# Substitutions in a minibinder against a Flavobacteriaceae heavy-metal resistance protein

The target is a heavy-metal resistance protein from Flavobacteriaceae.

Target sequence: MKNILAVLVLFISFSAMGQDTHLQISSDEMQEKAKTITDKYVDALGLRAKQELLFRKKVEEYLIREQEIKENNEGEDMLNKMVALRQNEAAEMGDILTRIQLEKYKEIRPDIQPLARIKQ

Starting binder: STEEELEKIQREYRELVARREAAGEGDEEAEAEYERERKDLSRRLQKLVDDNGGHMSSEMKKLLLKLSA

This is the structural model for those sequences.
């Protein structure tokens, strides 16, 4: 009885550890992508240090949401969700950026972060 | 205006497709031109959608799906 319970607890812990490792690797990849993307905006927008940090964290959050949309959707449903996601991101960038910076962000975003290809 | 810009993008897309079809398969230069022009049209349409608050007419959706394939 005790040995069987200890084995079950070990399996549960190992599974949770595996999920954490997978999520950590995915998080690190998204952090690197967010930094690379943010670096393309820094000079064009004139981001100050605090803005750059907040901007990068926001980009990372939306890259994670974008990946989920891409993995679980296709066609028109994917397009609708991707466009809505990008609108939400731009709205939240309004809390970080000045009005002039936000207008420039919207102007250059299609070049820096083009809409993902849409699986049919 | 939004409607005028959409009509320009639609016209340019139709002309782009026609040029690609006229060139036929295997024309590597024509395919490269198609990809370059397709990306430009996609960027312009994305900006149009963003300027329209994310609202997409049926025509915008159809075109953006084609350009994003």
């Amino acid at each position: 009885m005790k040995n069987i319970l200890a084995v079950l607890v070990l399996f549960i812990s190992f599974s949770a550890m595996g999920q954490d490792t997978h999520l950590q690797i995915s998080s690190d990849e998204m952090q690197e992508k967010a930094k690379t993307i943010t670096d393309k905006y820094v000079d064009a927008l004139g981001l100050r240090a605090k803005q750059e940090l907040l901007f990068r964290k926001k980009v990372e959050e939306y890259l994670i949401r974008e990946q989920e949309i891409k993995e679980n959707n296709e066609g028109e449903d994917m397009l609708n969700k991707m466009v809505a996601l990008r609108q939400n991101e731009a709205a939240e960038m309004g809390d970080i950026l000045t009005r002039i910076q936000l207008e420039k962000y919207k102007e250059i975003r299609p070049d820096i972060q083009p809409l993902a290809r849409i699986k049919q | 205006s939004t409607e005028e810009e959409l009509e320009k993008i639609q016209r340019e897309y139709r002309e782009l497709v026609a040029r690609r079809e006229a060139a036929g398969e295997g024309d590597e230069e024509a395919e490269a031109e198609y990809e370059r022009e397709r990306k430009d049209l996609s960027r312009r349409l994305q900006k149009l959608v963003d300027d329209n608050g994310g609202h997409m007419s049926s025509e915008m959706k159809k075109l953006l799906l084609k350009l994003s394939a």

All structures and binding outcomes described here are computed rather than measured.

## 1. V49L/D50F/L65W

With V49L/D50F/L65W in the binder, the modelled interface deteriorates sharply. Originally, V49 and D50 in helix 2 graze target V83 and form a salt bridge with target R109, respectively, while L65 in helix 3 rests against target E76 and L79. Phenylalanine cannot keep that bridge, but the variant has no reliable placement, so the cause remains open.

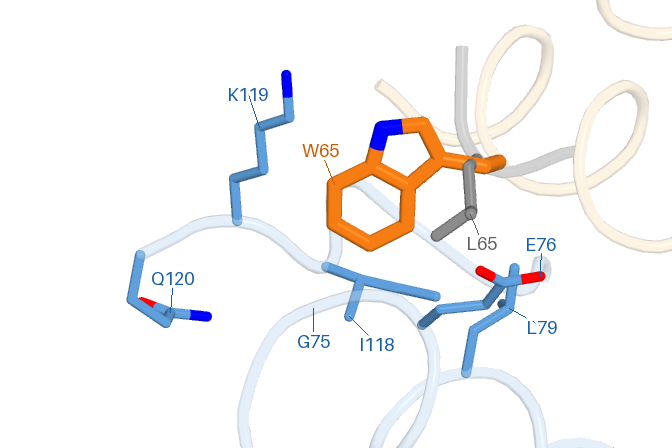
L65->W near target E76, L79 and I118, with the old side chain gray, the new one orange and target residues blue. Here and below, any dashes link polar atoms that lie close in one sampled model; some don't hold up in repeat predictions, and the text doesn't count them.

## 2. Q46E/L64M

Predicted affinity increases with Q46->E/L64->M. In helix 2, glutamate turns a hydrogen bond with target R86 into a salt bridge, retaining the contacts with P110 and L115. In helix 3, methionine keeps target L79 but loses L115. Charge pairing is a plausible explanation, although neither substitution is isolated. Both are carried forward.

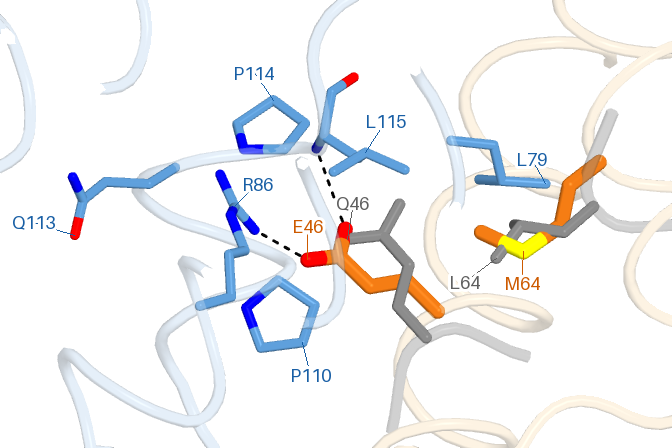
Q46->E/L64->M with target L79, R86, P110 and L115.

## 3. G54Y

G54->Y lowers predicted affinity relative to the best design so far. The loop glycine only grazes target V83 and Q87, whereas tyrosine lies against both and R86, and hydrogen-bonds to R109. However, binder D50 loses its hydrogen bond to Q87, suggesting that the ring disturbs its neighbours.

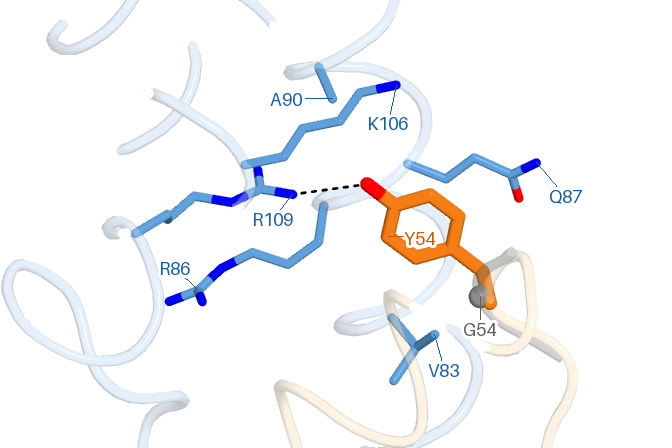
G54->Y with target V83, R86, Q87 and R109.

## 4. R43Y/K47L/L65D

R43->Y/K47->L/L65->D causes a large decrease in predicted affinity, and the binder's position becomes uncertain. R43 and K47 in helix 2 previously touch target P110, with K47 also pairing with D111. L65 contacts target L79 and I118, greasy neighbours that probably suit aspartate poorly, though the three effects cannot be separated.

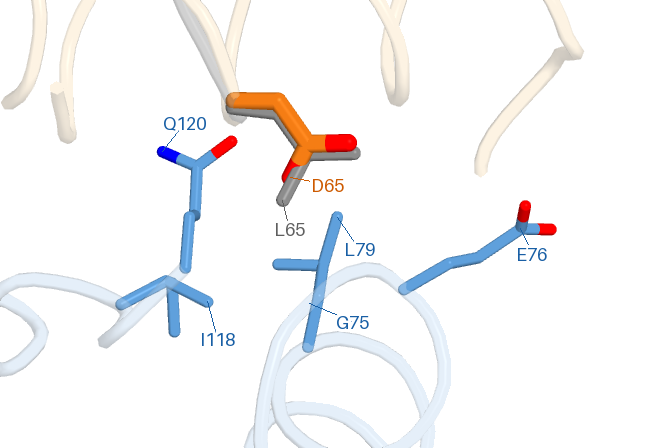
L65->D laid onto the earlier design's pose, near target E76, L79 and I118.

## 5. S68L

The modelled interface improves with S68->L, near the end of helix 3. Serine touches target R117 and I118; leucine sits against L115 and I118, with a hydrogen bond between its backbone and that of I118. Binder M64 also reaches L115. Better burial of this hydrophobic patch probably explains the gain, and L68 is kept.

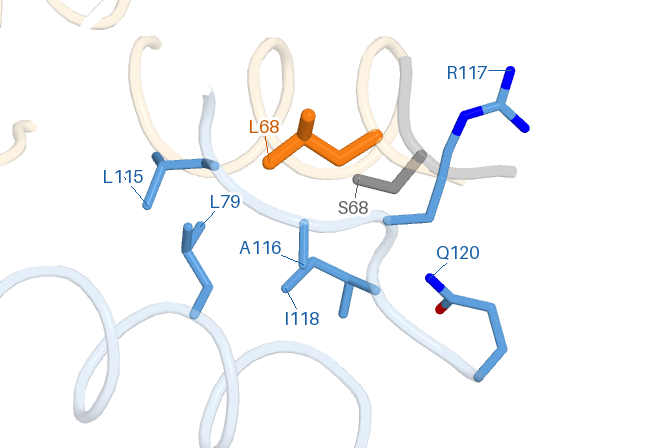
S68->L with target L115, R117 and I118.

## 6. R38A

Predicted affinity decreases with R38->A in helix 2. Arginine lies against target R117 despite their like charges, while alanine makes no lasting contact. The packing of the long side chain may outweigh the repulsion.

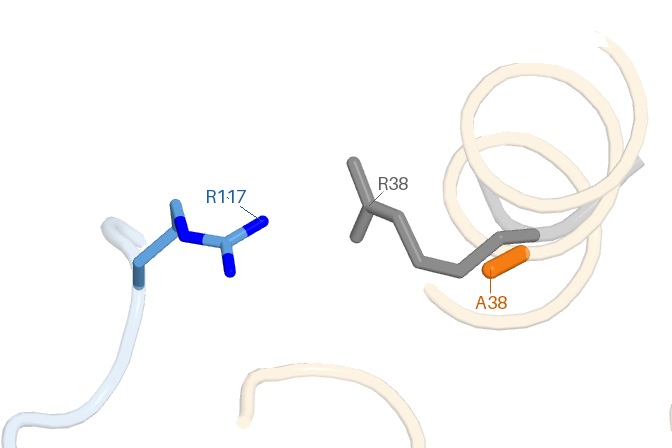
R38->A beside target R117.

## 7. R38Y/G53Q/M64I

Combining R38->Y/G53->Q/M64->I makes the modelled interface deteriorate markedly. Tyrosine loses target R117, isoleucine keeps L79 but loses L115, and the loop glutamine, like glycine, merely brushes Q87. Salt bridges from binder E35 to R117 and binder K47 to D111 also disappear, so the losses are widely spread.

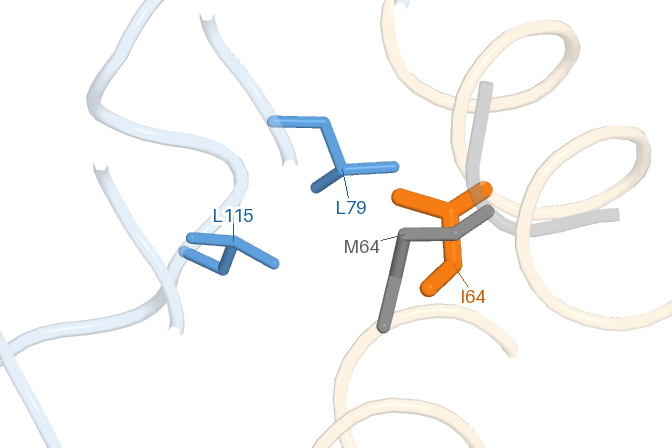
M64->I with target L79 and L115.

## 8. E35L

E35->L, in helix 2, greatly decreases predicted affinity. Glutamate forms a salt bridge with target R117, whereas leucine has no persistent target contact. Binder R38 also leaves R117, suggesting that the acid holds this arginine in place and offsets the nearby positive charge.

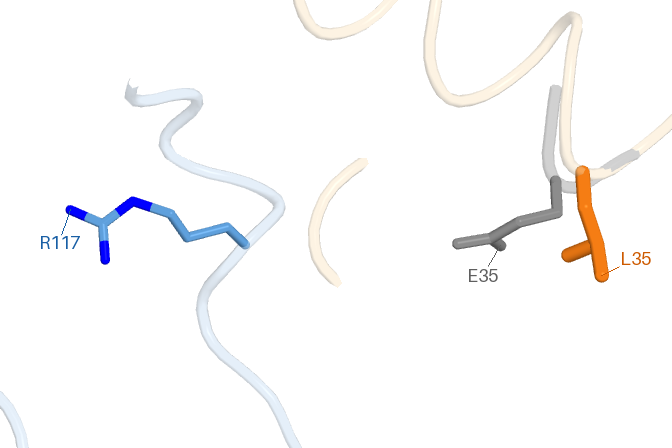
E35->L beside target R117.

## 9. M64L/L68S

Restoring two starting residues through M64->L/L68->S brings a steep fall in predicted affinity. Leucine at 64 touches target L79 and L115, as methionine does. Serine keeps I118 but gives up L115, and binder K47 loses P110 and D111. This fits the benefit of L68 in variant 5, although position 64 may contribute.

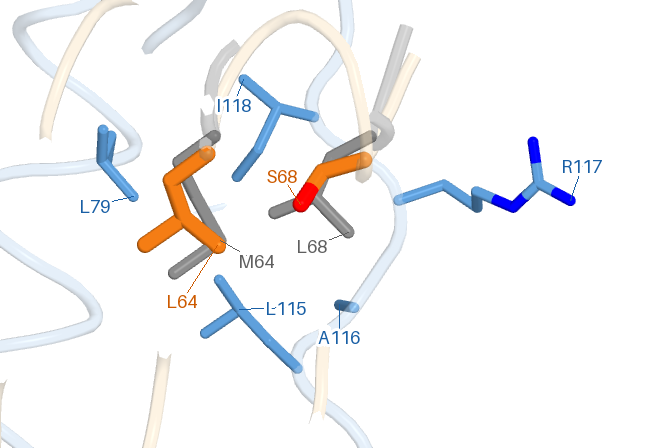
M64->L/L68->S with target L79, L115 and I118.

## 10. R43V/E46R

Under R43->V/E46->R, the modelled interface deteriorates severely and no dependable arrangement emerges. The substitutions remove the binder's salt bridges from R43 to target D111 and from E46 to target R86. Arginine at 46 would probably also repel R86, but its share of the effect is unknown.

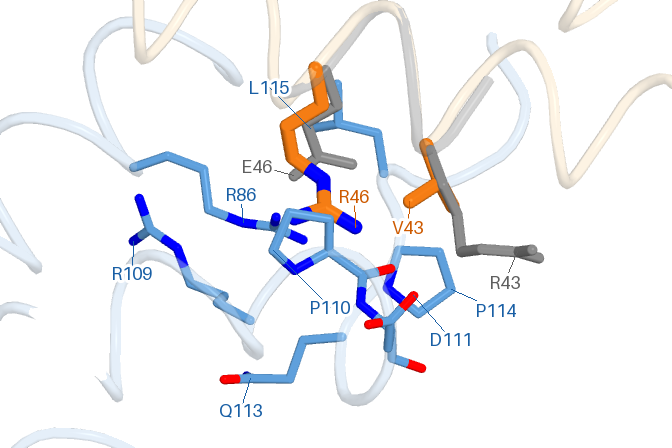
R43->V/E46->R laid onto the earlier design's pose, near target R86, P110 and D111.

## 11. R43N/K61A

Predicted affinity drops substantially with R43->N/K61->A. The shorter asparagine only skims target P110 and D111, losing the salt bridge. In helix 3, alanine still touches target E76 but lacks lysine's salt bridge to it and hydrogen bond to N80. Either loss could matter, as could the departure of binder E35 and R38 from R117.

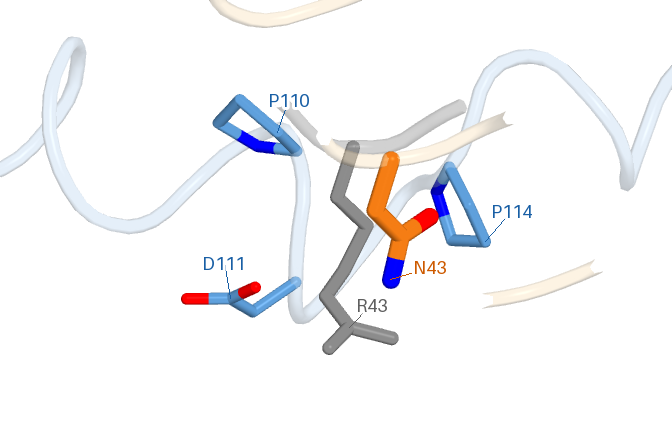
R43->N with target P110, D111 and P114.

## 12. V49A/L65I/L68K

V49->A/L65->I/L68->K leaves predicted affinity much lower. Alanine loses a faint contact with target V83, which binder M56 also leaves, and isoleucine keeps E76 and L79 but not G75. Lysine preserves leucine's contacts and adds a hydrogen bond to the target L115 backbone. Weaker packing on V83 or a charge beside the hydrophobic patch may be responsible.

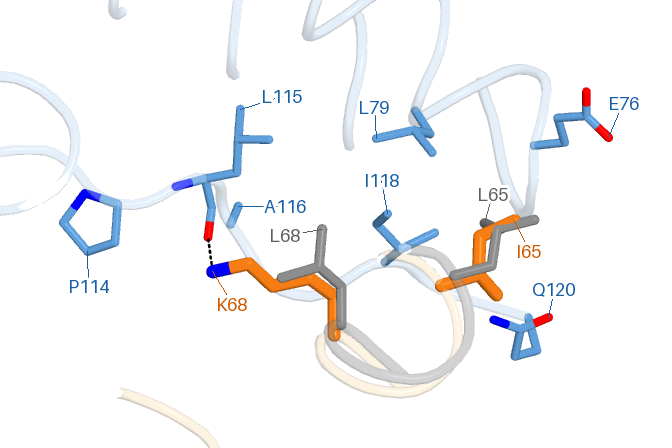
L65->I/L68->K with target E76, L79, L115 and I118.

## 13. G53Q/M56T/L68W

A large deterioration of the modelled interface follows G53->Q/M56->T/L68->W. Position 53 still only brushes target Q87. In the same loop, the short threonine loses methionine's hold on target L79 and V83. Tryptophan keeps L115 and I118 and adds R117, but binder M64 loses L115. The uncovered L79 and V83 surface is one possible cause.

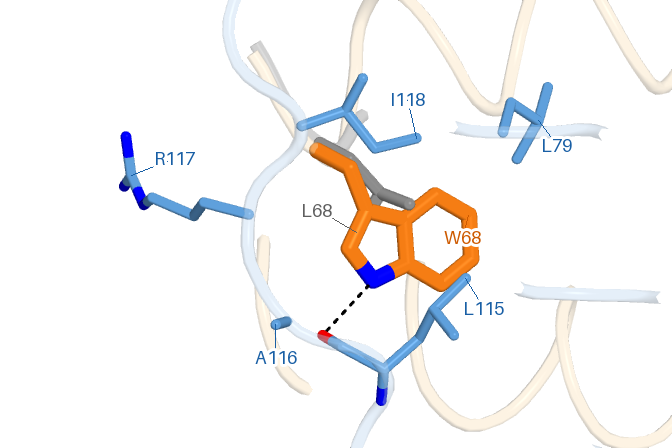
L68->W with target L115, R117 and I118.

## 14. D50E

D50->E sharply decreases predicted affinity. The longer acid keeps the hydrogen bond to target Q87, reaches K106 and forms a salt bridge with R109, so local contacts do not explain the result. Further along helix 2, binder E35 and R38 lose R117, perhaps because the helix shifts.

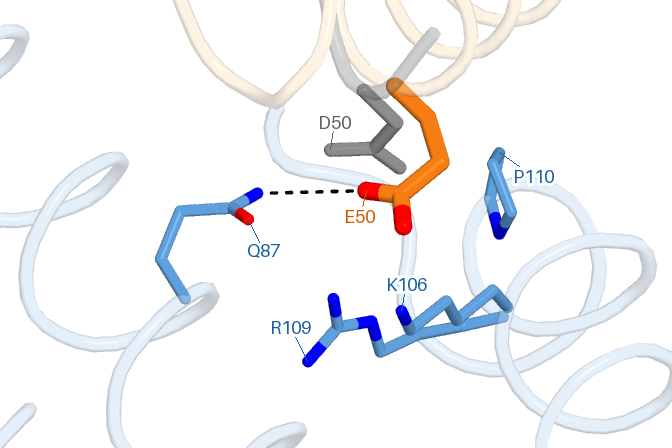
D50->E with target Q87, K106 and R109.

## 15. R38E/A69T

The modelled interface deteriorates strongly with R38->E/A69->T. Although glutamate should complement target R117, it makes no stable contact where arginine did. The terminal threonine loses alanine's backbone hydrogen bond to R117, and the E35 salt bridge also goes. Charge reversal may simply fail to replace the packing, though both substitutions could contribute.

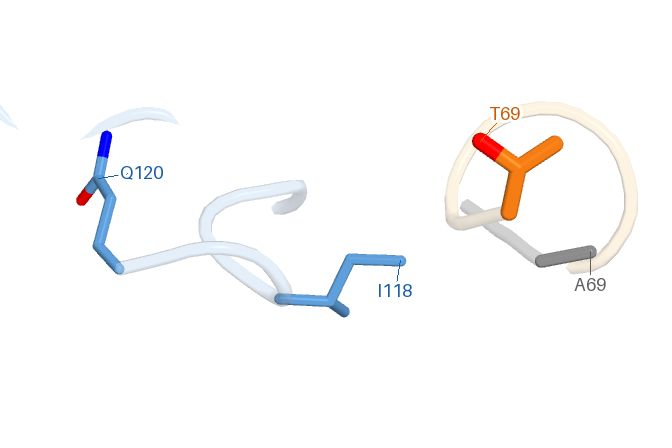
A69->T near target I118 and Q120.

## 16. M64I

On its own, M64->I produces a large decrease in predicted affinity. Isoleucine keeps target L79 but loses L115, while binder E35 and R38 detach from R117. Its branched side chain may fit less readily than flexible methionine, which could also account for much of the loss in variant 7.

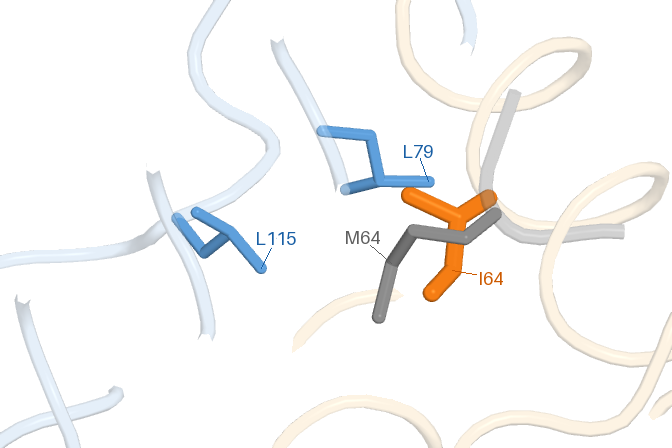
M64->I between target L79 and L115.

## 17. A30G/L45M/K47L

With A30->G/L45->M/K47->L, all in helix 2, predicted affinity increases. Positions 30 and 45 have no consistent target contact before or after. Leucine at 47 trades the salt bridge with target D111 for packing against E107, while keeping P110; binder R43 still pairs with D111. Nonpolar contact may suit this site, but no substitution is isolated. Binder M64 loses L115 here too, so that loss alone is unlikely to explain variant 16. All three substitutions are kept.

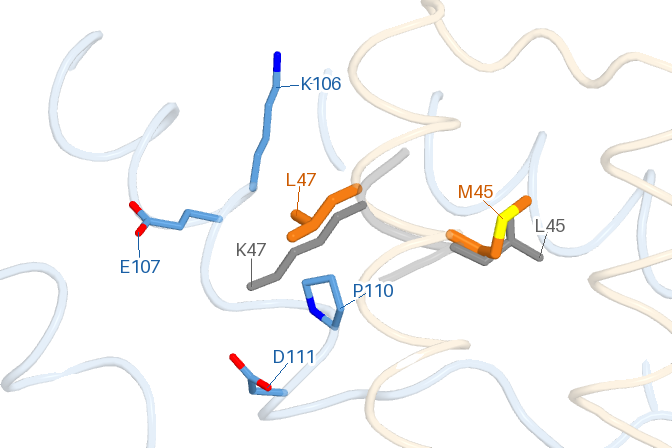
L45->M/K47->L with target E107, P110 and D111.

## What the predictions favor

The best design overall carries A30->G/L45->M/Q46->E/K47->L/L64->M/S68->L. Its interface is modelled with confidence, and its predicted affinity is far above that of the starting binder.

Final binder: STEEELEKIQREYRELVARREAAGEGDEEGEAEYERERKDLSRRMELLVDDNGGHMSSEMKKLMLKLLA

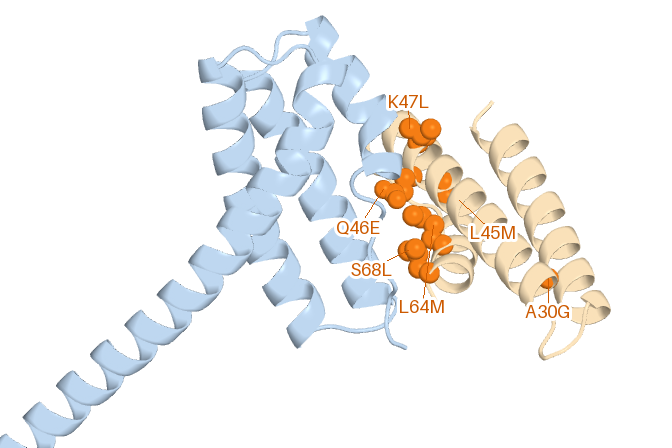
The final complex, with the target pale blue, the binder pale orange and side chains that differ from the start as orange spheres.

The predictions favor hydrophobic binder side chains over target L79, V83, L115 and I118, supplied by M56, M64, L65 and L68. Leucine at 68 has direct support, and methionine is preferred to isoleucine at 64. Binder L47 adds packing on target P110.

Around these contacts, the models favor complementary charges: binder E35, E46 and D50 face target R117, R86 and R109, while binder R43 and K61 face target D111 and E76. Single substitutions support the acid at 35, the shorter acid at 50 and, despite its charge, arginine at 38. Evidence for the other pairs comes from combined changes.

The predictions argue against tyrosine at 54 and, less directly, against a short polar residue at 56 or charges at 65 and 68. Above all, they discourage changes that release target R117 from binder E35 and R38, even when new contacts form elsewhere.